Scientist: The target is a polyketide synthase from an unclassified Streptomyces, possibly just one domain. The site spans helices and adjoining loops, and the binder is a nanobody, numbered sequentially along its chain.

Target: MSSNIHPHSQEGLEAWLAEQIATHVGVPSGQILPDVDFADHGLESVSAFVLCGDIETYLDLAIEPTAAWDHPTVRALAQYLRGQLDLRDGPELSGLGSAKDHGGAGS

Starting nanobody: EVQLQASGGGFVQPGGSLRLSCAASGATSSFYIKGWFRQAPGKEREFVSAIVLDGGETHYYADSVKGRFTISRDNSKNTVYLQMNSLRAEDTATYYCAWDRSKIMSRGFDYWGQGTQVTVSS

Here is the predicted structure of the unmutated complex.
């Protein structure tokens, strides 16, 4: 059954980013806190560049390879990415706790 | 202490080329990231390119410069280069080199050079 969270919503991006960072750091994703600097999680610089490349692939979105330095927490980077997606596609419409049965519909 | 000296900027016509240099002096060992940034008047500073040294050597480019700019280095001279080809008006900016020692991310790059101006106009 599909998730109630749109994968590219703010919450979905935060979850995906936490998983990627947790993998690079070698901890469970629940230990990656959304308002803690990546540096304080111990993320290596090379991993931050790889993450940005993975983001480009995951979202089909051109971003600066240094985005993780400019937006150095899961929450901040997710906010930045959501904004970039809005500029490319228009605002994402999935709401809090809603099913996806209304995705993209007009009005 | 490290000092970075960026040079090689100038005036060039669209379609032209320039090569920027960033020479480091002082305690030049143990840098993991060596990069270039630029800032046009009234715009935020943006990433251009970097060499990342962590067991290997990987080159990164902003999407806007891929295929036109090439980063390289000469370790014997403690110098990083940016070859800029097929220059466009939107490449006009002050170009800064920045180097970082931290293998673990830091909040910013440790050392910045003075900028060198690149102006692309007909």
């Amino acid at each position: 059954m599909s998730s109630n969270i749109h994968p590219h919503s703010q919450e979905g991006l935060e979850a995906w980013l936490a998983e990627q960072i947790a993998t690079h750091v070698g901890v469970p994703s629940g230990q990656i806190l959304p308002d803690v600097d990546f540096a304080d999680h111990g993320l290596e610089s090379v991993s931050a560049f790889v993450l940005c490349g993975d983001i480009e692939t995951y979202l089909d979105l051109a971003i600066e390879p240094t985005a993780a330095w400019d937006h150095p927490t899961v929450r901040a980077l997710a906010q930045y990415l959501r904004g970039q997606l809005d500029l490319r596609d228009g605002p994402e419409l999935s709401g809090l706790g809603s099913a996806k049965d209304h995705g993209g519909a007009g009005s | 202490e490290v000092q970075l000296q960026a040079s090689g900027g100038g005036f060039v016509q669209p379609g032209g080329s320039l090569r920027l240099s960033c020479a480091a002096s002082g305690a030049t060992s143990s840098f993991y990231i060596k990069g270039w940034f630029r800032q046009a008047p009234g715009k935020e500073r943006e990433f251009v390119s970097a060499i990342v040294l962590d067991g290997g050597e990987t080159h990164y480019y902003a999407d806007s410069v891929k295929g036109r700019f090439t980063i390289s280095r000469d370790n014997s001279k403690n110098t990083v280069y940016l070859q800029m080809n097929s220059l466009r008006a939107e490449d006009t900016a002050t170009y800064y080199c920045a180097w970082d020692r931290s293998k673990i991310m830091s909040r910013g790059f440790d050392y910045w050079g003075q900028g060198t101006q690149v102006t692309v106009s007909s």

Colleague: Every structure and binding change here is a computational prediction, not an observation. Initially, binder I33, F47, V52 and Y60 surround target F49, while binder M105 lies against target F38, L43, A48, A68 and W69.

Scientist: What does I33N/I104N, in CDR1 and CDR3, do?

Colleague: It is predicted to weaken binding greatly. Binder I33 touched target S45 and F49, and binder I104 touched target G42. No reliable pose emerges, but polar asparagines plausibly sacrifice hydrophobic packing.

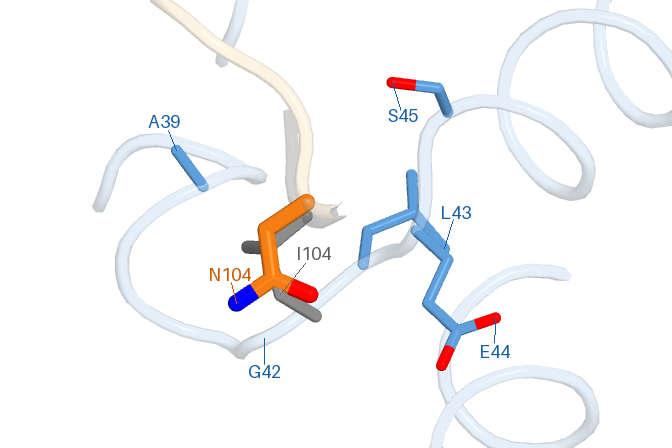
I104N near target G42 and L43, with the old side chain gray, the new orange and target residues blue. Each close-up shows one of several predicted models, with close polar atoms joined by dashes; the text follows the consensus of the predictions, so the two can differ.

Scientist: And V52K/M105V, in CDR2 and CDR3?

Colleague: That is predicted to be very harmful. The pose is uncertain. Lysine may put charge against target V46 and F49, while valine may be too short to fill methionine's pocket.

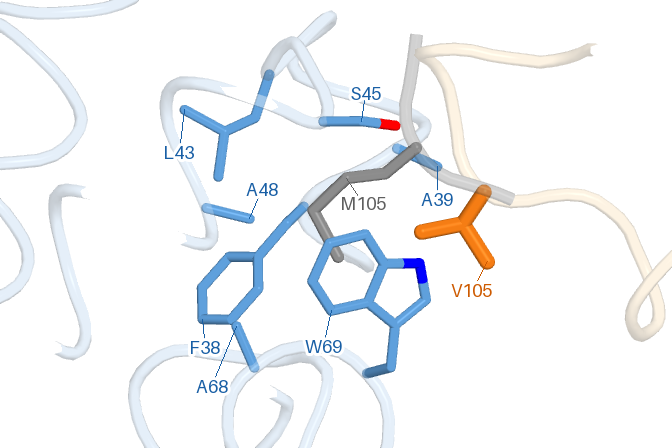
M105V, overlaid on the earlier pose, near target F38, L43 and W69.

Scientist: What about L53W/D54Y in CDR2?

Colleague: It is predicted to strengthen binding greatly and becomes the working design. Position 53, previously without steady contact, now grazes target V46. Tyrosine covers target V46 and V50, where aspartate reached only V46, and binder A50 meets target F49. An aromatic ring probably suits those valines better than a charge, though either replacement could contribute.

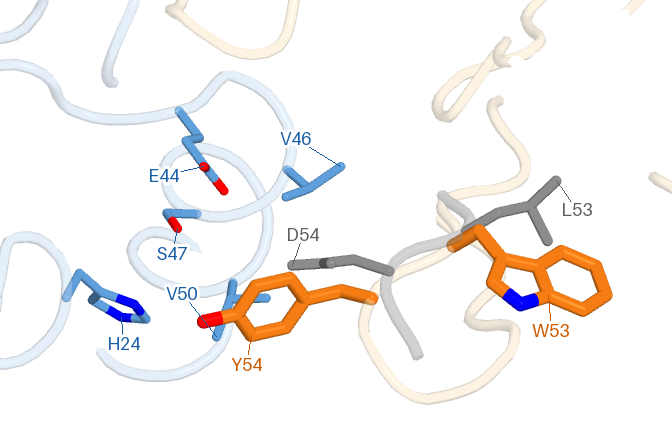
L53W/D54Y near target V46 and V50, with the old binder overlaid on the new pose.

Scientist: How does I33L/R107S fare?

Colleague: Binding is predicted to weaken. Leucine keeps target F49 but loses S45 and V46, and CDR3 serine gives up arginine's faint touch on target W69. Binder A50 and F109 also leave target F49. Shape may matter at 33, beyond hydrophobicity.

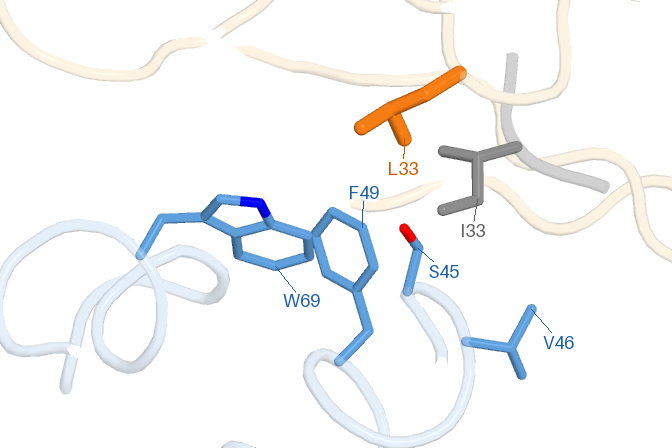
I33L beside target S45, V46 and F49.

Scientist: What follows from S102R/M105Y in CDR3?

Colleague: It is predicted to weaken binding sharply. Serine only brushed target S45, whereas arginine contacts target V46 and forms a salt bridge with E44. Tyrosine keeps methionine's contacts and adds hydrogen bonds to the target backbone at A68 and W69. These richer contacts don't explain the loss.

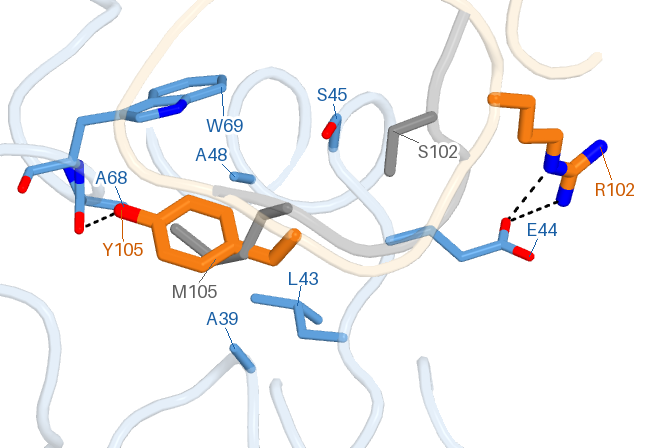
S102R/M105Y with target E44, A68 and W69.

Scientist: And K103Y/F109V, in the same loop?

Colleague: The pair is predicted to be very harmful. Position 103 retains its backbone hydrogen bond with target S45, but valine loses phenylalanine's contact with target F49, as does binder A50. Uncovering that ring may outweigh a new contact between binder D63 and target E64.

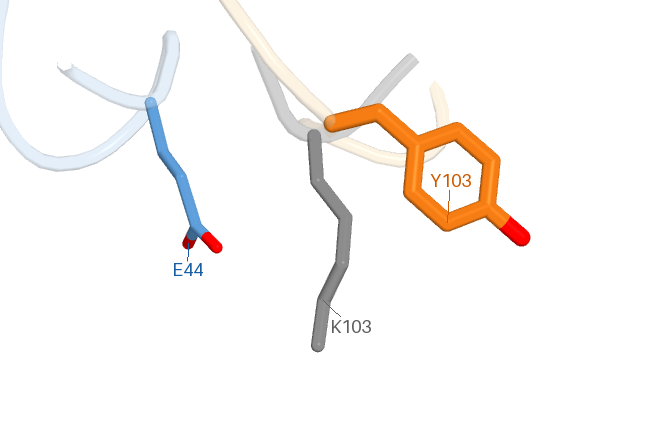
K103Y near target E44.

Scientist: What does Y54I/I104M change?

Colleague: It is predicted to weaken binding. Isoleucine still meets target V46 and V50. Methionine keeps target G42, loses A39 and gains a backbone hydrogen bond to S45, while binder D63 loses its bond to target E64. Neither replacement is clearly responsible.

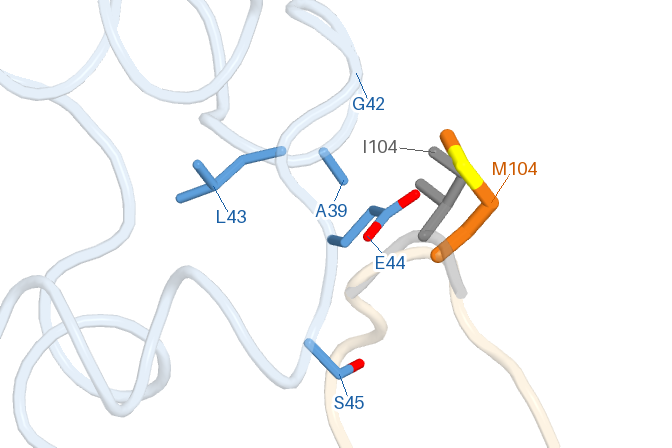
I104M beside target A39, G42 and S45.

Scientist: How about K103Y/S106Y?

Colleague: That is predicted to be harmless, with no gain, so the working design stays. The hydrogen bonds to target S45 and W69 persist, presumably because they use the binder's backbone. This tolerance suggests F109V drove the earlier loss.

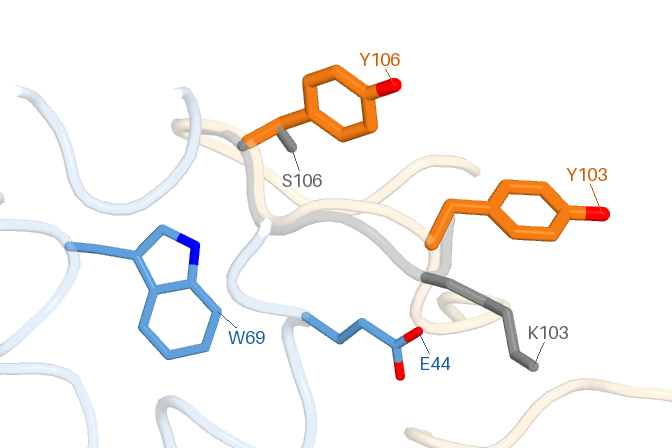
K103Y/S106Y near target E44 and W69.

Scientist: And I33A/K103E?

Colleague: Binding is predicted to weaken greatly, with no dependable pose. Alanine probably cannot span target S45, V46 and F49 as isoleucine did. Position 103 bonded to target S45, and glutamate there might be repelled by neighbouring E44.

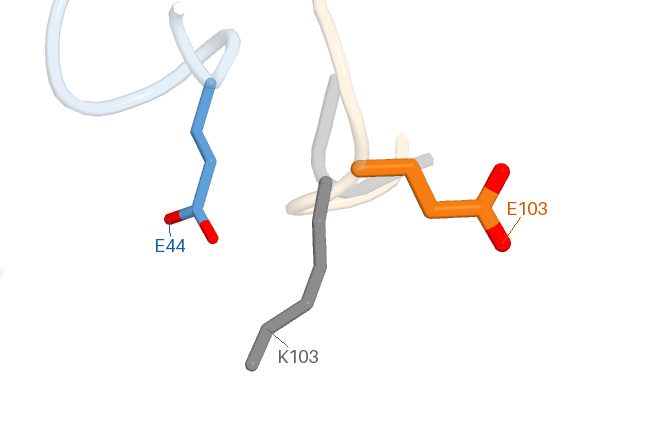
K103E near target E44.

Scientist: What happens with I33Y/G108Y?

Colleague: It is predicted to be very harmful. The new contacts are uncertain. Tyrosine may crowd isoleucine's space beside target F49, and binder G108, though lacking steady contact, may let CDR3 bend.

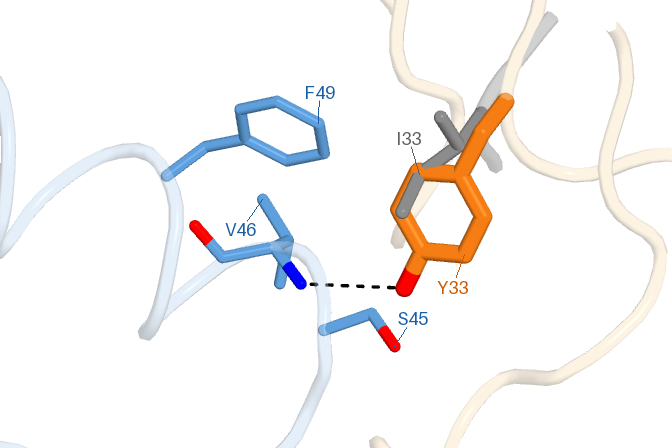
I33Y with target S45, V46 and F49.

Scientist: What about D100Y/R107V in CDR3?

Colleague: This too is predicted to weaken binding greatly. Aspartate hydrogen-bonded to target S45, and arginine grazed target W69. Without a trustworthy pose, loss of that bond is only a possible cause.

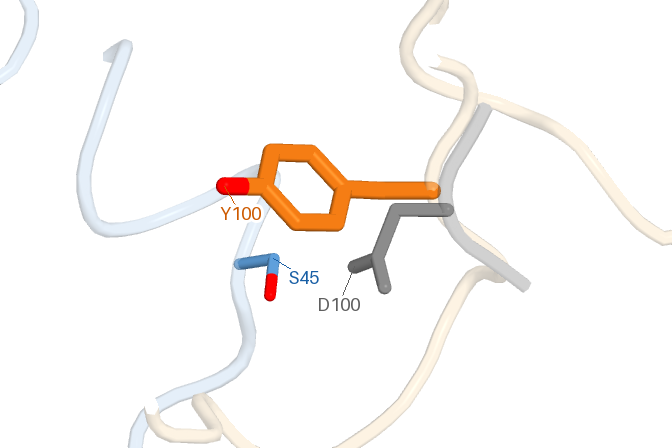
D100Y beside target S45.

Scientist: And V52M/S106W?

Colleague: They are predicted to be very harmful together. Methionine adds target S45 to valine's V46 and F49 contacts. Tryptophan keeps the backbone bond to target W69 and leans on W69 and F49. Binder A50 loses target F49, so the added bulk may disturb the fit.

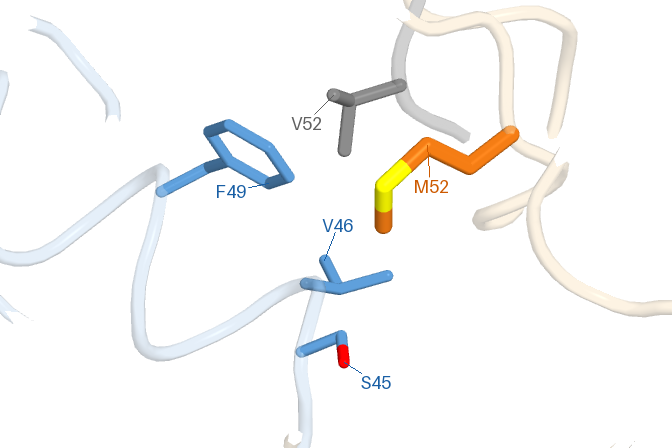
V52M among target S45, V46 and F49.

Scientist: How does D100Q/F109Y do?

Colleague: It is predicted to weaken binding severely. Glutamine still hydrogen-bonds to target S45, but tyrosine only skims target F49, where phenylalanine rested, and binder A50 loses that contact. Either the missing charge or looser packing could matter.

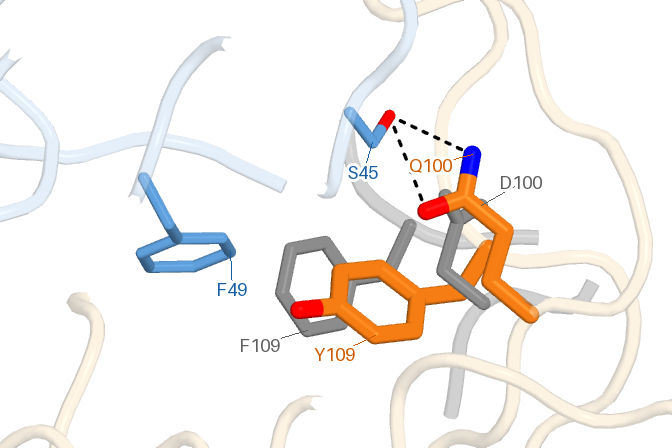
D100Q/F109Y beside target S45 and F49.

Scientist: What about K103H/I104E?

Colleague: That is predicted to be helpful, and both replacements enter the working design. Histidine brushes target E44 instead of bonding to S45. Glutamate trades isoleucine's packing against target A39 and G42 for light touches on L43, E44 and S45, and binder A50 loses target F49. The contacts don't account for the gain.

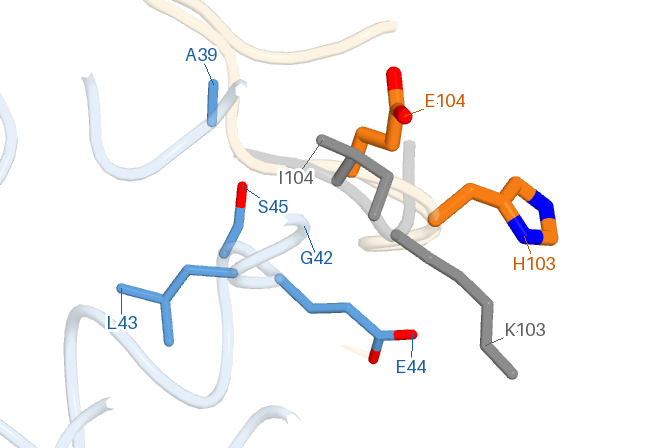
K103H/I104E near target A39, G42, E44 and S45.

Scientist: And I33F/D100L?

Colleague: Binding is predicted to weaken greatly. The pose shifts: position 33 keeps target F49 but exchanges S45 and V46 for T66, while position 100 moves from grazing target S45 to meeting F49 and W69. Binder F47 loses target F49 and T66, and binder V52 loses target V46. The new side chains seem to displace established packing.

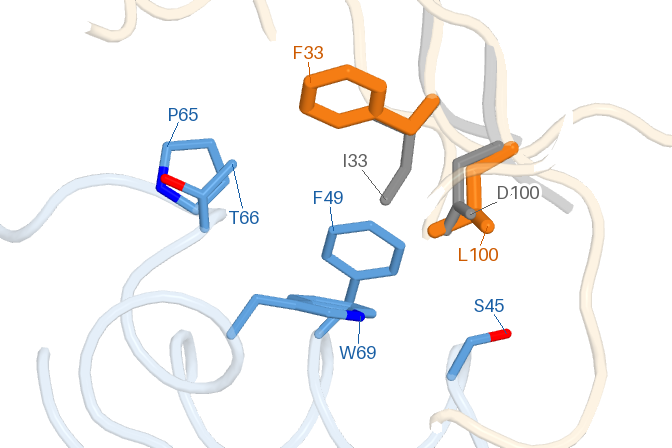
I33F/D100L near target F49, T66 and W69, with the old binder overlaid on the new pose.

Scientist: What does Y32P/T58L, in CDR1 and CDR2, do?

Colleague: It is predicted to strengthen binding and becomes the working design. Proline sits against target V46, which tyrosine hardly reached, and leucine brushes target V50, where threonine had no steady contact. Better coverage of these valines may explain it, although binder Y54 loses its packing and hydrogen bond with target H24.

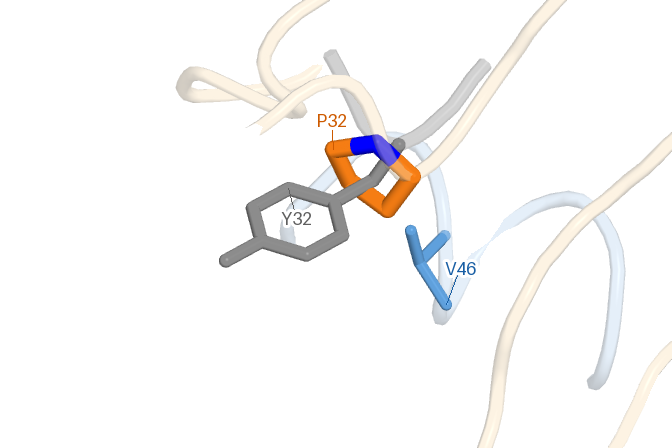
Y32P beside target V46.

Scientist: How about S106G/F109Y?

Colleague: It is predicted to leave binding about unchanged and isn't kept. Position 106 has no steady contact either way. Tyrosine loosens contact with target F49, binder Y60 gains a hydrogen bond to that residue's backbone, and binder S102 loses one to target S45. This points toward D100Q in the earlier loss, though the surrounding design differs.

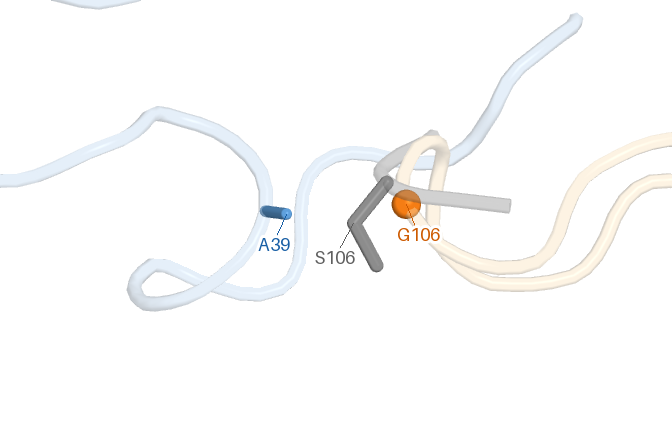
S106G near target A39.

Scientist: And Y54I/S102L?

Colleague: That is predicted to be very harmful. Isoleucine retains target V46 and V50. Leucine touches target E44 and V46 but cannot make serine's hydrogen bonds to the backbone of S45 and V46. That may be costly, though Y54I also appeared in an earlier setback.

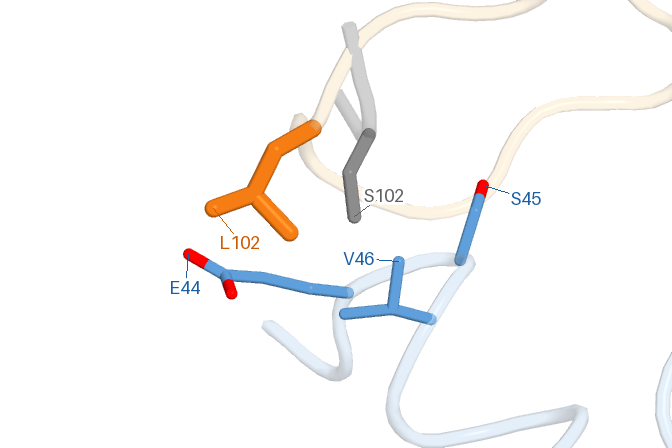
S102L with target E44, S45 and V46.

Scientist: What about I33T/S102G?

Colleague: It is predicted to weaken binding. Threonine keeps only target F49, losing S45 and V46, while glycine bonds to those residues through its backbone, perhaps partly replacing serine's hydroxyl. Binder Y54 regains target H24, but binder M105 loses its backbone bond with target L43.

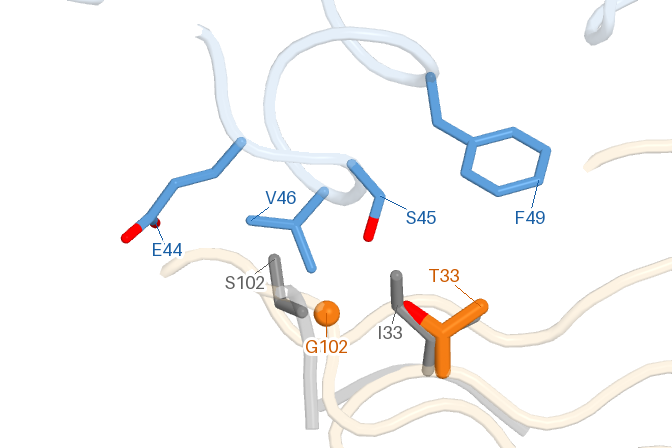
I33T/S102G beside target S45, V46 and F49.

Scientist: Which design is best overall?

Colleague: The one carrying Y32P/L53W/D54Y/T58L/K103H/I104E, which together are predicted to strengthen binding greatly over the start, with a confidently modelled interface.

Its sequence: EVQLQASGGGFVQPGGSLRLSCAASGATSSFPIKGWFRQAPGKEREFVSAIVWYGGELHYYADSVKGRFTISRDNSKNTVYLQMNSLRAEDTATYYCAWDRSHEMSRGFDYWGQGTQVTVSS

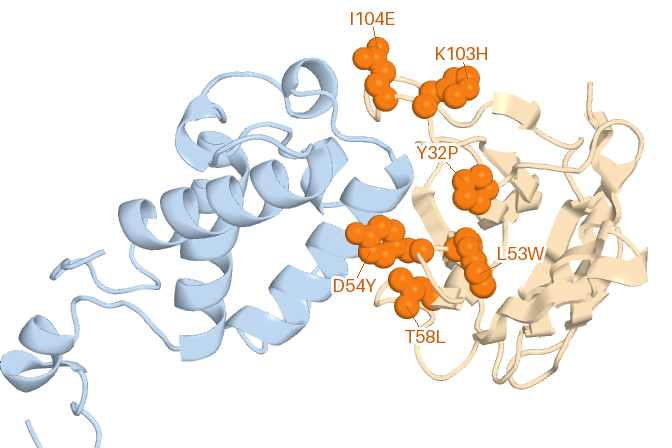
The final complex, with the target pale blue, the binder pale orange and changed side chains as orange spheres.

Scientist: So what does this target want from a binder?

Colleague: The predictions favor closely fitted hydrophobic packing. Binder I33, F47, A50, V52, Y60 and F109 enclose target F49, and binder P32 and aromatic Y54 cover the target's V46 and V50 patch. Flexible binder M105 fills the pocket around target F38 and W69.

Among polar contacts, they favor a small hydrogen-bonding residue at binder 102, a backbone at 103 that reaches target S45, and probably aspartate at binder 100. Framework K66 adds a salt bridge with target E56. Binder positions 103 and 106 appear to tolerate varied side chains.

They disfavor replacing binder I33, lengthening V52, exchanging M105 for valine or tyrosine, or shrinking F109 to valine. Because the replacements came in pairs, these individual preferences remain inferences, and extra contacts alone do not ensure stronger predicted binding.